# Designing an antibody against a Streptomyces barstar-domain protein

The target is a Streptomyces protein containing a barstar (barnase inhibitor) domain.

Target sequence: MTDIVIDLDGVTDKAGLMDRFAEGLRLPDWFGRNWDALTDVLRDQEERRIVVRDWRPYAKARPDEWEIALEIFEEARVPVLLAL

The site spans strands, helices and loops, with hydrophobic side chains bordered by glutamates and arginines. The binder is an antibody Fv, with residues labelled heavy or light and numbered sequentially along each chain.

Starting sequences: VH: EVQLVQSGAEVKKPGSSVKVSCKASGGTFSKSTISWVRQAPGQGLEWMGVILIKWNLKNYAQKFQGRVTITADESTSTAYMELSSLRSEDTAVYYCARGLGVPFSGSSEIYWGQGTLVTVSS VL: NFMLTQPHSVSESPGKTVTISCTRSSGSIGDDFVQWYQQRPGSAPTTVIYDDDKRASGVPDRFSGSIDSSSNSASLTISGLKTEDEADYYCQSVDVFNLAWVFGGGTKLTVL

Here is the predicted structure of the unmutated complex.
């Protein structure tokens, strides 16, 4: 099992969040960069854990979107954990 | 309302096993993180292990590795902790503790069961 | 892997303010959430503070939590002490990468 760290340091919008996930998960250029696409990506993950850190600035800037993200993380095929 | 109700007190002989249950109500059981924590008489809280129920992902404190097994049954919303090869030092109150939502998020309070006294004596 | 250190006991008079410290031995206290639990004699623990500084349901606002990065510690502060606050208090943090909970040793609060 491999740990993948998604660092949201300095990220306060959806485009930035999607960039960090695309980088960390090495997603292809055709990744849709929207919540539905992220849901599909996280449902396809195998044999890893994802740790998302430095997320408090995003949560403060975009609280409604952060709730969407949390729901997506809860439904992922692999563990998605939060750290500061 | 989140509630955790544990099985009753048990008296065990050294070398035997005990299995404590923790029935959860409220919230979505599969989205739970459940830790087991024990407390010997006059002592502090000692973490034993955790299960992330959705992924059946477990980890145990090194002290209990090889003796403890944590499981969950989604159909009854019940978690279990089994401790084998019991010794007198295992005499303690055993608690389950439940977090909801994304694991280790800290975004919700932790809920505790009432505790289960396990006494190990000959 | 890290340890959390609390004073063994604290005492203070009714109406006064007490602060219980929780110092992290390695890594930053700010890396992981801190929870605080109250345990009265003969009872299960109950959460008083979660997410470093959020009060749990039903907890009076005289209970507060804080983080101090410079001393690498968390603190539980109880103002307007009441005799009902007499209990053991535990801090707890998490080691996310090792899927582990870490408890402090506990602090006995006496209200005299």
């Amino acid at each position: 099992m491999t740990d993948i760290v998604i660092d949201l340091d300095g990220v306060t919008d959806k485009a930035g969040l999607m960039d960090r996930f695309a980088e960390g998960l090495r997603l292809p250029d055709w990744f849709g960069r929207n919540w539905d696409a992220l849901t599909d990506v996280l449902r396809d993950q195998e044999e890893r854990r994802i740790v998302v850190r430095d997320w408090r600035p995003y949560a403060k800037a975009r609280p409604d979107e952060w709730e969407i993200a949390l729901e997506i993380f809860e439904e992922a095929r692999v563990p998605v954990l939060l750290a500061l | 309302e989140v509630q955790l109700v544990q099985s009753g007190a048990e008296v065990k002989k050294p070398g035997s096993s005990v299995k404590v249950s923790c029935k959860a109500s409220g919230g979505t059981f599969s989205k739970s993180t459940i830790s087991w924590v024990r407390q010997a008489p006059g002592q502090g809280l000692e973490w034993m292990g955790v299960i992330l129920i959705k992924w059946n992902l477990k980890n145990y404190a090194q002290k209990f590795q090889g003796r403890v097994t944590i499981t969950a049954d989604e159909s009854t919303s019940t978690a279990y902790m089994e401790l084998s090869s019991l010794r007198s030092e295992d005499t303690a109150v055993y608690y389950c503790a439940r977090g909801l939502g994304v694991p280790f998020s800290g975004s919700s309070e932790i809920y505790w069961g009432q505790g289960t006294l396990v006494t190990v004596s000959s | 892997n890290f340890m959390l250190t609390q004073p063994h006991s604290v005492s203070e008079s009714p109406g006064k303010t007490v602060t219980i410290s929780c110092t992290r031995s390695s890594g930053s206290i700010g890396d992981d959430f801190v929870q605080w639990y109250q345990q009265r004699p003969g009872s299960a623990p109950t959460t008083v503070i979660y997410d470093d500084d959020k009060r749990a349901s039903g907890v009076p606002d005289r209970f507060s939590g804080s983080i101090d990065s410079s001393s690498n510690s968390a603190s539980l502060t109880i103002s307007g002490l009441k005799t009902e606050d007499e209990a053991d208090y535990y801090c707890q943090s998490v080691d996310v990468f090792n899927l582990a909970w870490v408890f402090g040793g506990g602090t006995k609060l006496t209200v005299l």

All structures and binding outcomes here are computed, not measured. Each design mutates the parent sequence, meaning the best one so far.

## The target's tail and the loop after its helix

Q: Light D31 forms a salt bridge with target R53 and a backbone hydrogen bond with target L84. Does the light D31->S variant bind less well than the parent sequence?

A: No, it is predicted to bind about as well. Serine keeps the backbone bond and loses the salt bridge, which therefore seems dispensable. The parent stays.

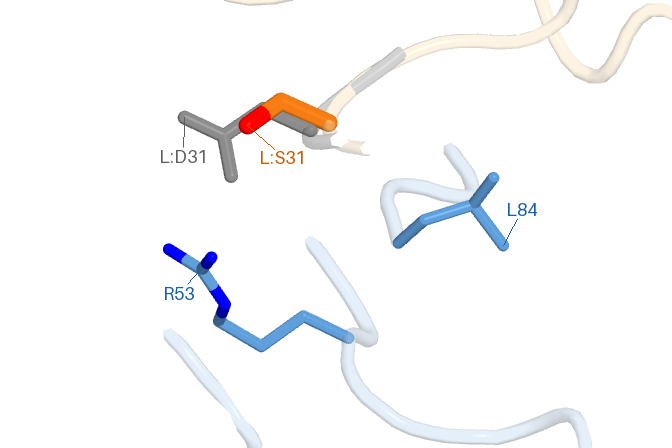
Light D31->S near target R53 and L84, with the old side chain gray, the new one orange and target residues blue. The close-ups each come from a single predicted structure, whose polar contacts are dashed; some don't hold up in repeat predictions, and the text doesn't count them.

Q: Heavy W55 hydrogen-bonds to the backbone of target A76, R77 and V78, and rests against V78 and P79. Would you expect heavy W55->F to destabilise the complex?

A: Yes, the complex is likely much less stable, and the mutation is dropped. No reliable pose emerges. Phenylalanine is aromatic but smaller and lacks the indole NH, so size or hydrogen bonding may matter.

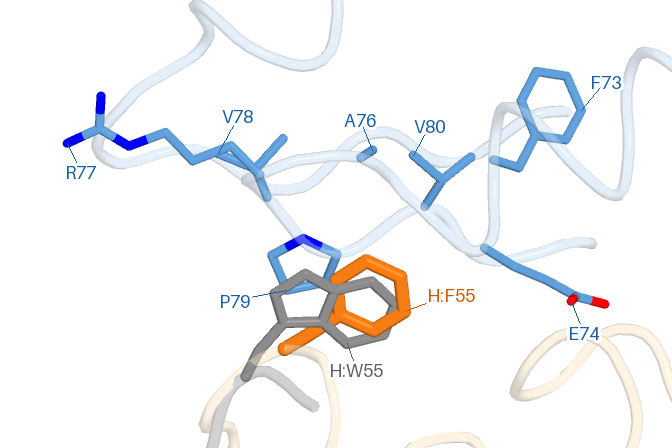
Heavy W55->F, laid onto the parent's pose, near target A76, R77, V78 and P79.

Q: What is heavy W55->M, facing that same target loop, likely to do to binding?

A: Likely diminish it greatly, so tryptophan stays. The variant cannot be placed with confidence. Flexible, hydrophobic methionine probably replaces neither the broad ring nor its hydrogen bond donor.

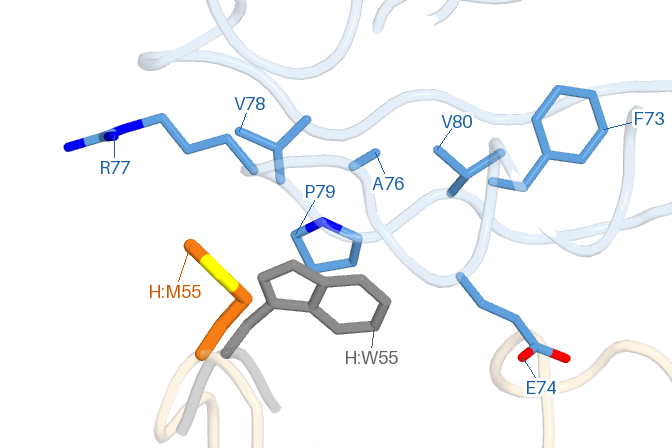
Heavy W55->M beside target A76, R77, V78 and P79.

Q: Heavy W55->L comes with light G30->N and light D52->Y. Light G30 grazes target L84, and light D52 pairs with target R56. Is this variant an upgrade or a downgrade?

A: A large predicted downgrade, discarded without a trustworthy pose. Losing tryptophan could suffice to explain it, but the mutations' effects cannot be separated.

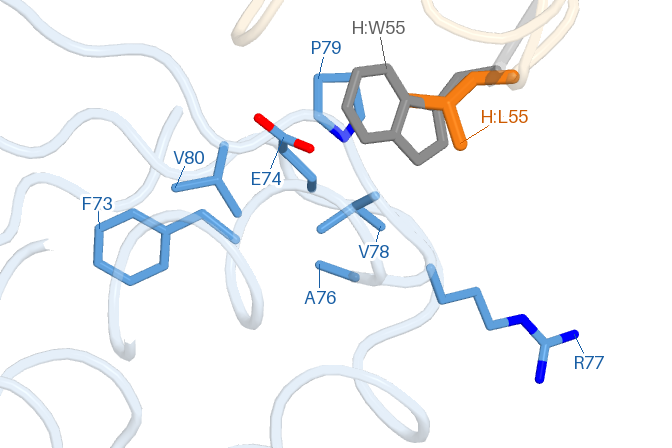
Heavy W55->L near target A76, V78 and P79.

## The strands and the neighbouring helix

Q: Heavy K54 lies against target E74 and E75, and light F33 against target W55 and L84. Light F97 touches target V5 and V51, its backbone hydrogen-bonding to R49. Does a design with heavy K54->E, light F33->D and light F97->E bind less well?

A: Yes, far less well in the prediction, and it is dropped. Its pose is uncertain. Like-charge repulsion near the target's glutamates and lost aromatic packing are both plausible causes.

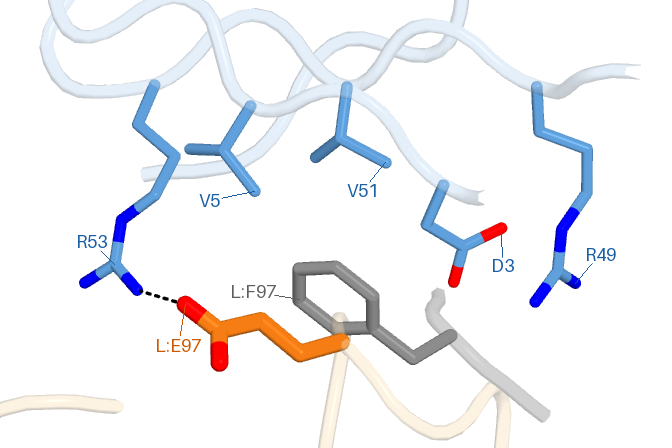
Light F97->E near target V5, R49 and V51.

Q: Would you expect light F97->W alone, enlarging the ring against target V5 and V51, to destabilise the complex?

A: No, stability likely stays about the same, and the parent is retained. Tryptophan preserves the old contacts, while heavy V102 loses target L81 and light V96 loses target V51. Extra bulk apparently buys nothing.

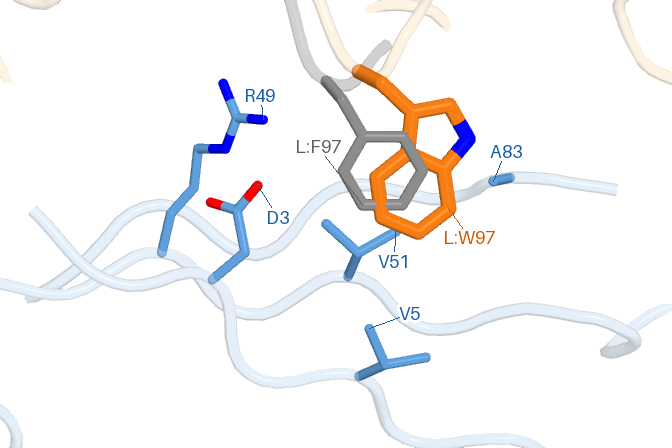
Light F97->W near target V5, R49, V51 and A83.

Q: Heavy P103 touches target L81. What is heavy P103->F likely to do to binding?

A: Likely enhance it, and this design becomes the parent sequence. Phenylalanine nestles against target L70, F73, E74 and L82, adding a backbone hydrogen bond with L82. Neighbouring contacts shift, but covering this largely hydrophobic patch probably explains the gain.

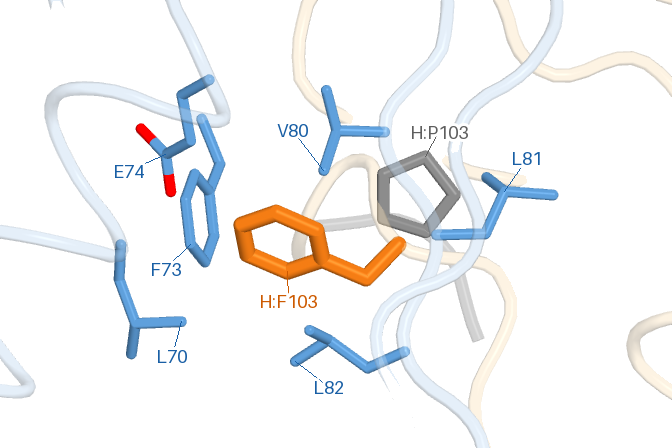
Heavy P103->F with target L70, F73, E74, L81 and L82.

Q: Light F97 now touches target A83 as well as V5, V51 and R49. Light D32 skims target L84, and light W101 has no lasting contact. Is combining light D32->M, F97->M and W101->F an upgrade or a downgrade?

A: A predicted upgrade, and all three mutations carry forward. Light M97 keeps target R49 and V51, while light M32 and F101 remain largely aloof. Light L99 gains target L81 and heavy W55 gains target V80, though some contacts with target L82 disappear. The loops may settle differently, but no single mutation can take credit.

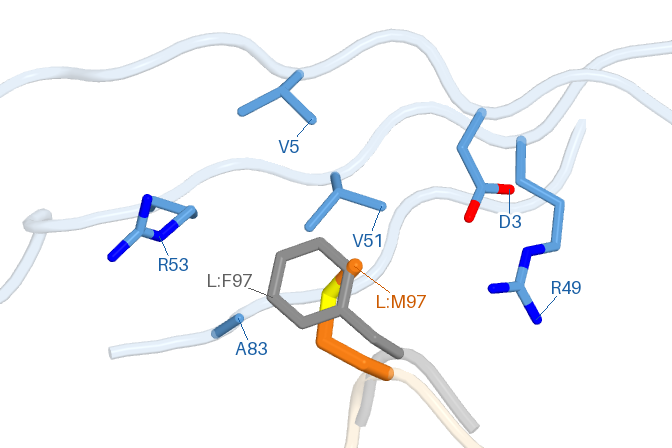
Light F97->M near target V5, R49, V51 and A83.

## The acidic end of the helix

Q: Heavy K54 now forms a salt bridge with target E75. Does the heavy K54->L variant bind less well than the parent sequence?

A: Yes, predicted binding is weaker, so lysine stays. Leucine only brushes target E74, and heavy W55 loses its hydrogen bond to target A76. A positive charge seems to suit this acidic edge.

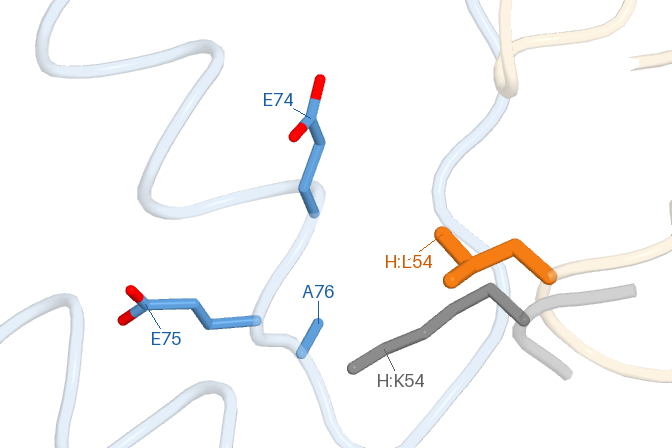
Heavy K54->L beside target E74, E75 and A76.

Q: Heavy V102 sits against target E74. Would you expect heavy V102->H to destabilise the complex?

A: Yes, the complex is likely destabilised, and valine stays. Histidine still touches target E74, heavy S105 gains target L82, and light L99 loses target L81. These contacts do not clearly explain the decline.

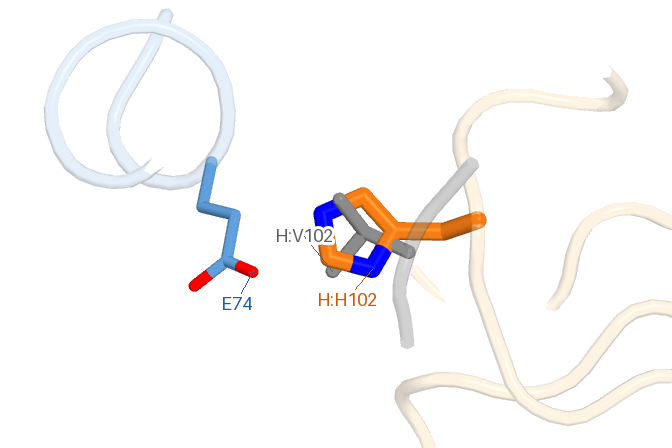
Heavy V102->H beside target E74.

## Around the target's C-terminal strand

Q: Light F33 contacts target W55, R56 and L84. What is light F33->V likely to do to binding?

A: Likely enhance it, and valine joins the parent sequence. Only the contact with target L84 remains, so added packing is not the explanation. Perhaps a compact side chain fits with less strain.

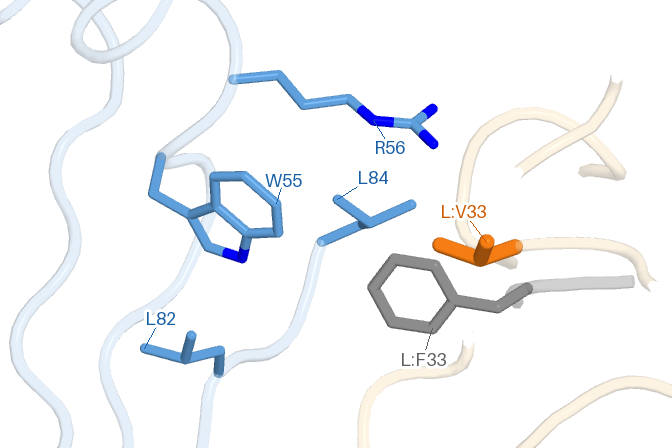
Light F33->V near target W55, R56 and L84.

Q: Light D51 forms a salt bridge with target R56. Is light D51->G an upgrade or a downgrade?

A: Neither; it is a predicted sideways move and is not kept. Glycine makes no steady contact, but light D52 also pairs with target R56 and may suffice.

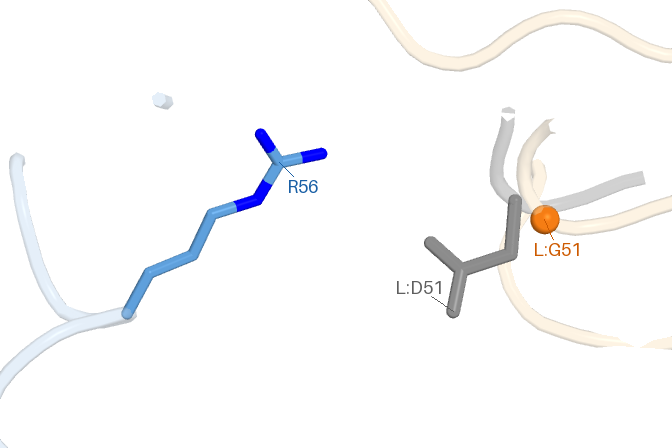
Light D51->G beside target R56.

Q: Light L99 leans on target L81. Does the light L99->G variant bind less well?

A: Yes, it is predicted to bind far less well, so leucine stays. No dependable pose is found. Glycine removes a hydrophobic side chain and may also loosen the loop.

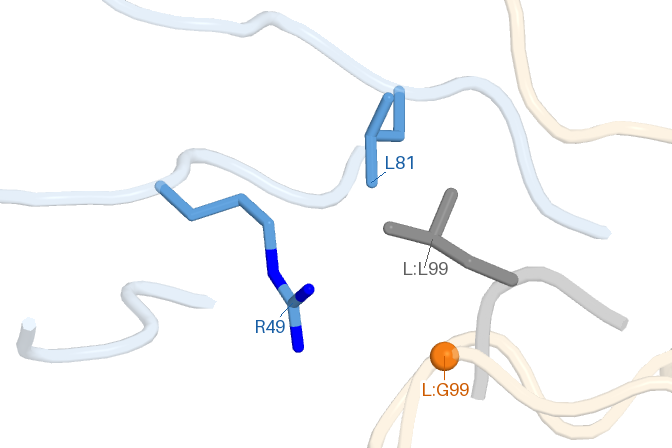
Light L99->G near target R49 and L81.

Q: Heavy K31 pairs with target E74, heavy L52 just reaches target L81, and heavy F103 covers target L70, F73, E74 and L82. Would you expect heavy K31->R, L52->F and F103->Q together to destabilise the complex?

A: Yes, it is likely destabilised, and the parent stands. Heavy R31 forms salt bridges with target E74 and E75, and heavy F52 presses on target L81, but heavy Q103 retains only target L82. Heavy K54 also loses its salt bridge. Uncovering the hydrophobic patch may outweigh the gains, though this design isolates no cause.

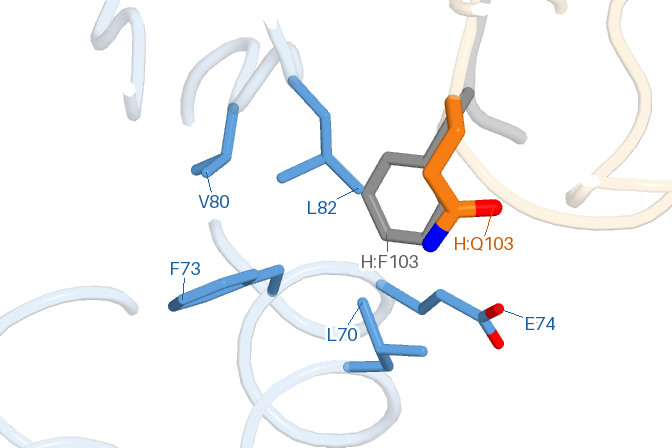
Heavy F103->Q with target L70, F73, E74 and L82.

Q: Heavy I53 has no persistent target contact. What is heavy I53->P likely to do to binding?

A: Likely little or nothing, and it is not adopted. Proline stays off the target too. Heavy K54 and W55 lose polar contacts while heavy F103 and S105 gain contacts with target L82, possibly balancing out.

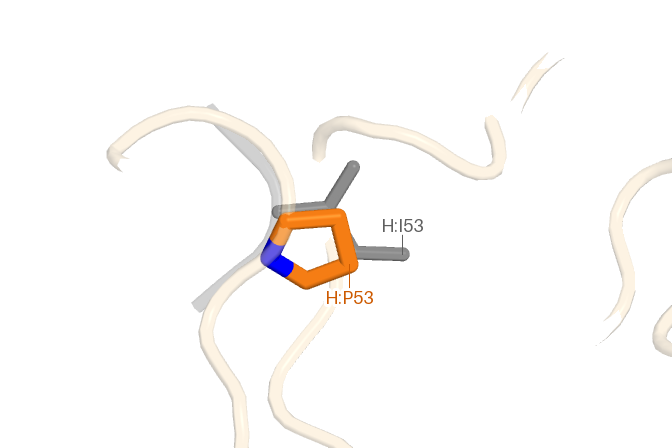
Heavy I53->P, with no target residue close enough to draw.

Q: Light V33 rests on target L84. Is light V33->P an upgrade or a downgrade?

A: A large predicted downgrade, so valine stays. Proline still touches target L84. Light V96 loses target A83 while other contacts form, which hardly explains the drop. Proline's constrained backbone and missing NH may distort the loop.

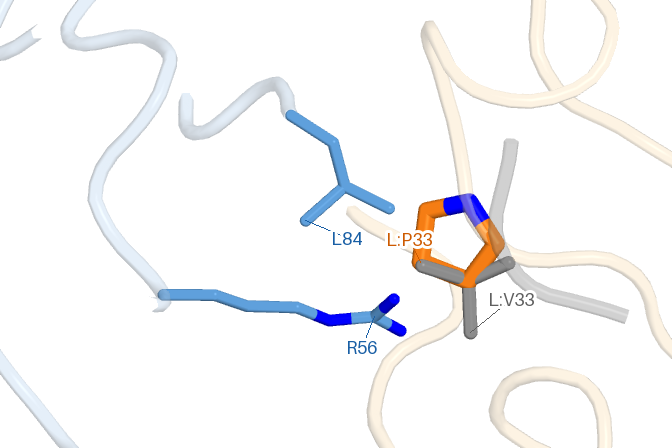
Light V33->P near target R56 and L84.

## The whole interface

The best design carries heavy P103->F and light D32->M, F33->V, F97->M and W101->F. It is predicted to bind far better than the start, with a confidently modelled interface.

Final sequences: VH: EVQLVQSGAEVKKPGSSVKVSCKASGGTFSKSTISWVRQAPGQGLEWMGVILIKWNLKNYAQKFQGRVTITADESTSTAYMELSSLRSEDTAVYYCARGLGVFFSGSSEIYWGQGTLVTVSS VL: NFMLTQPHSVSESPGKTVTISCTRSSGSIGDMVVQWYQQRPGSAPTTVIYDDDKRASGVPDRFSGSIDSSSNSASLTISGLKTEDEADYYCQSVDVMNLAFVFGGGTKLTVL

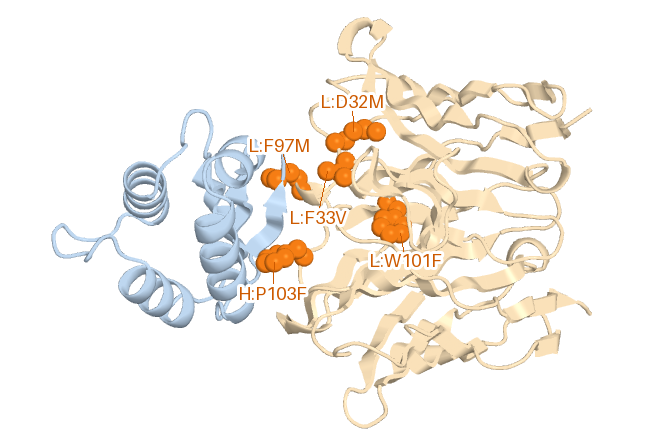
The final complex, with the target pale blue, the binder pale orange and side chains that differ from the start as orange spheres.

On the heavy chain, the predictions favor tryptophan at 55 to pack and hydrogen-bond along the target's A76–P79 loop, and phenylalanine at 103 against target L70, F73 and L82. Near target E74 and E75, they prefer lysine to leucine at heavy 54 and valine to histidine at heavy 102.

On the light chain, they favor leucine at 99 against target L81 and compact valine at 33 against target L84. Light 97 accommodates hydrophobic side chains near target V51, though methionine is supported only alongside light M32 and F101. The salt bridges of light D31 and D51 each appear dispensable.

The predictions argue against replacing heavy W55 with smaller hydrophobic residues, or placing glycine at light 99 or proline at light 33. More tentatively, since the evidence comes from combined mutations, they disfavor acidic or polar replacements at the hydrophobic contacts.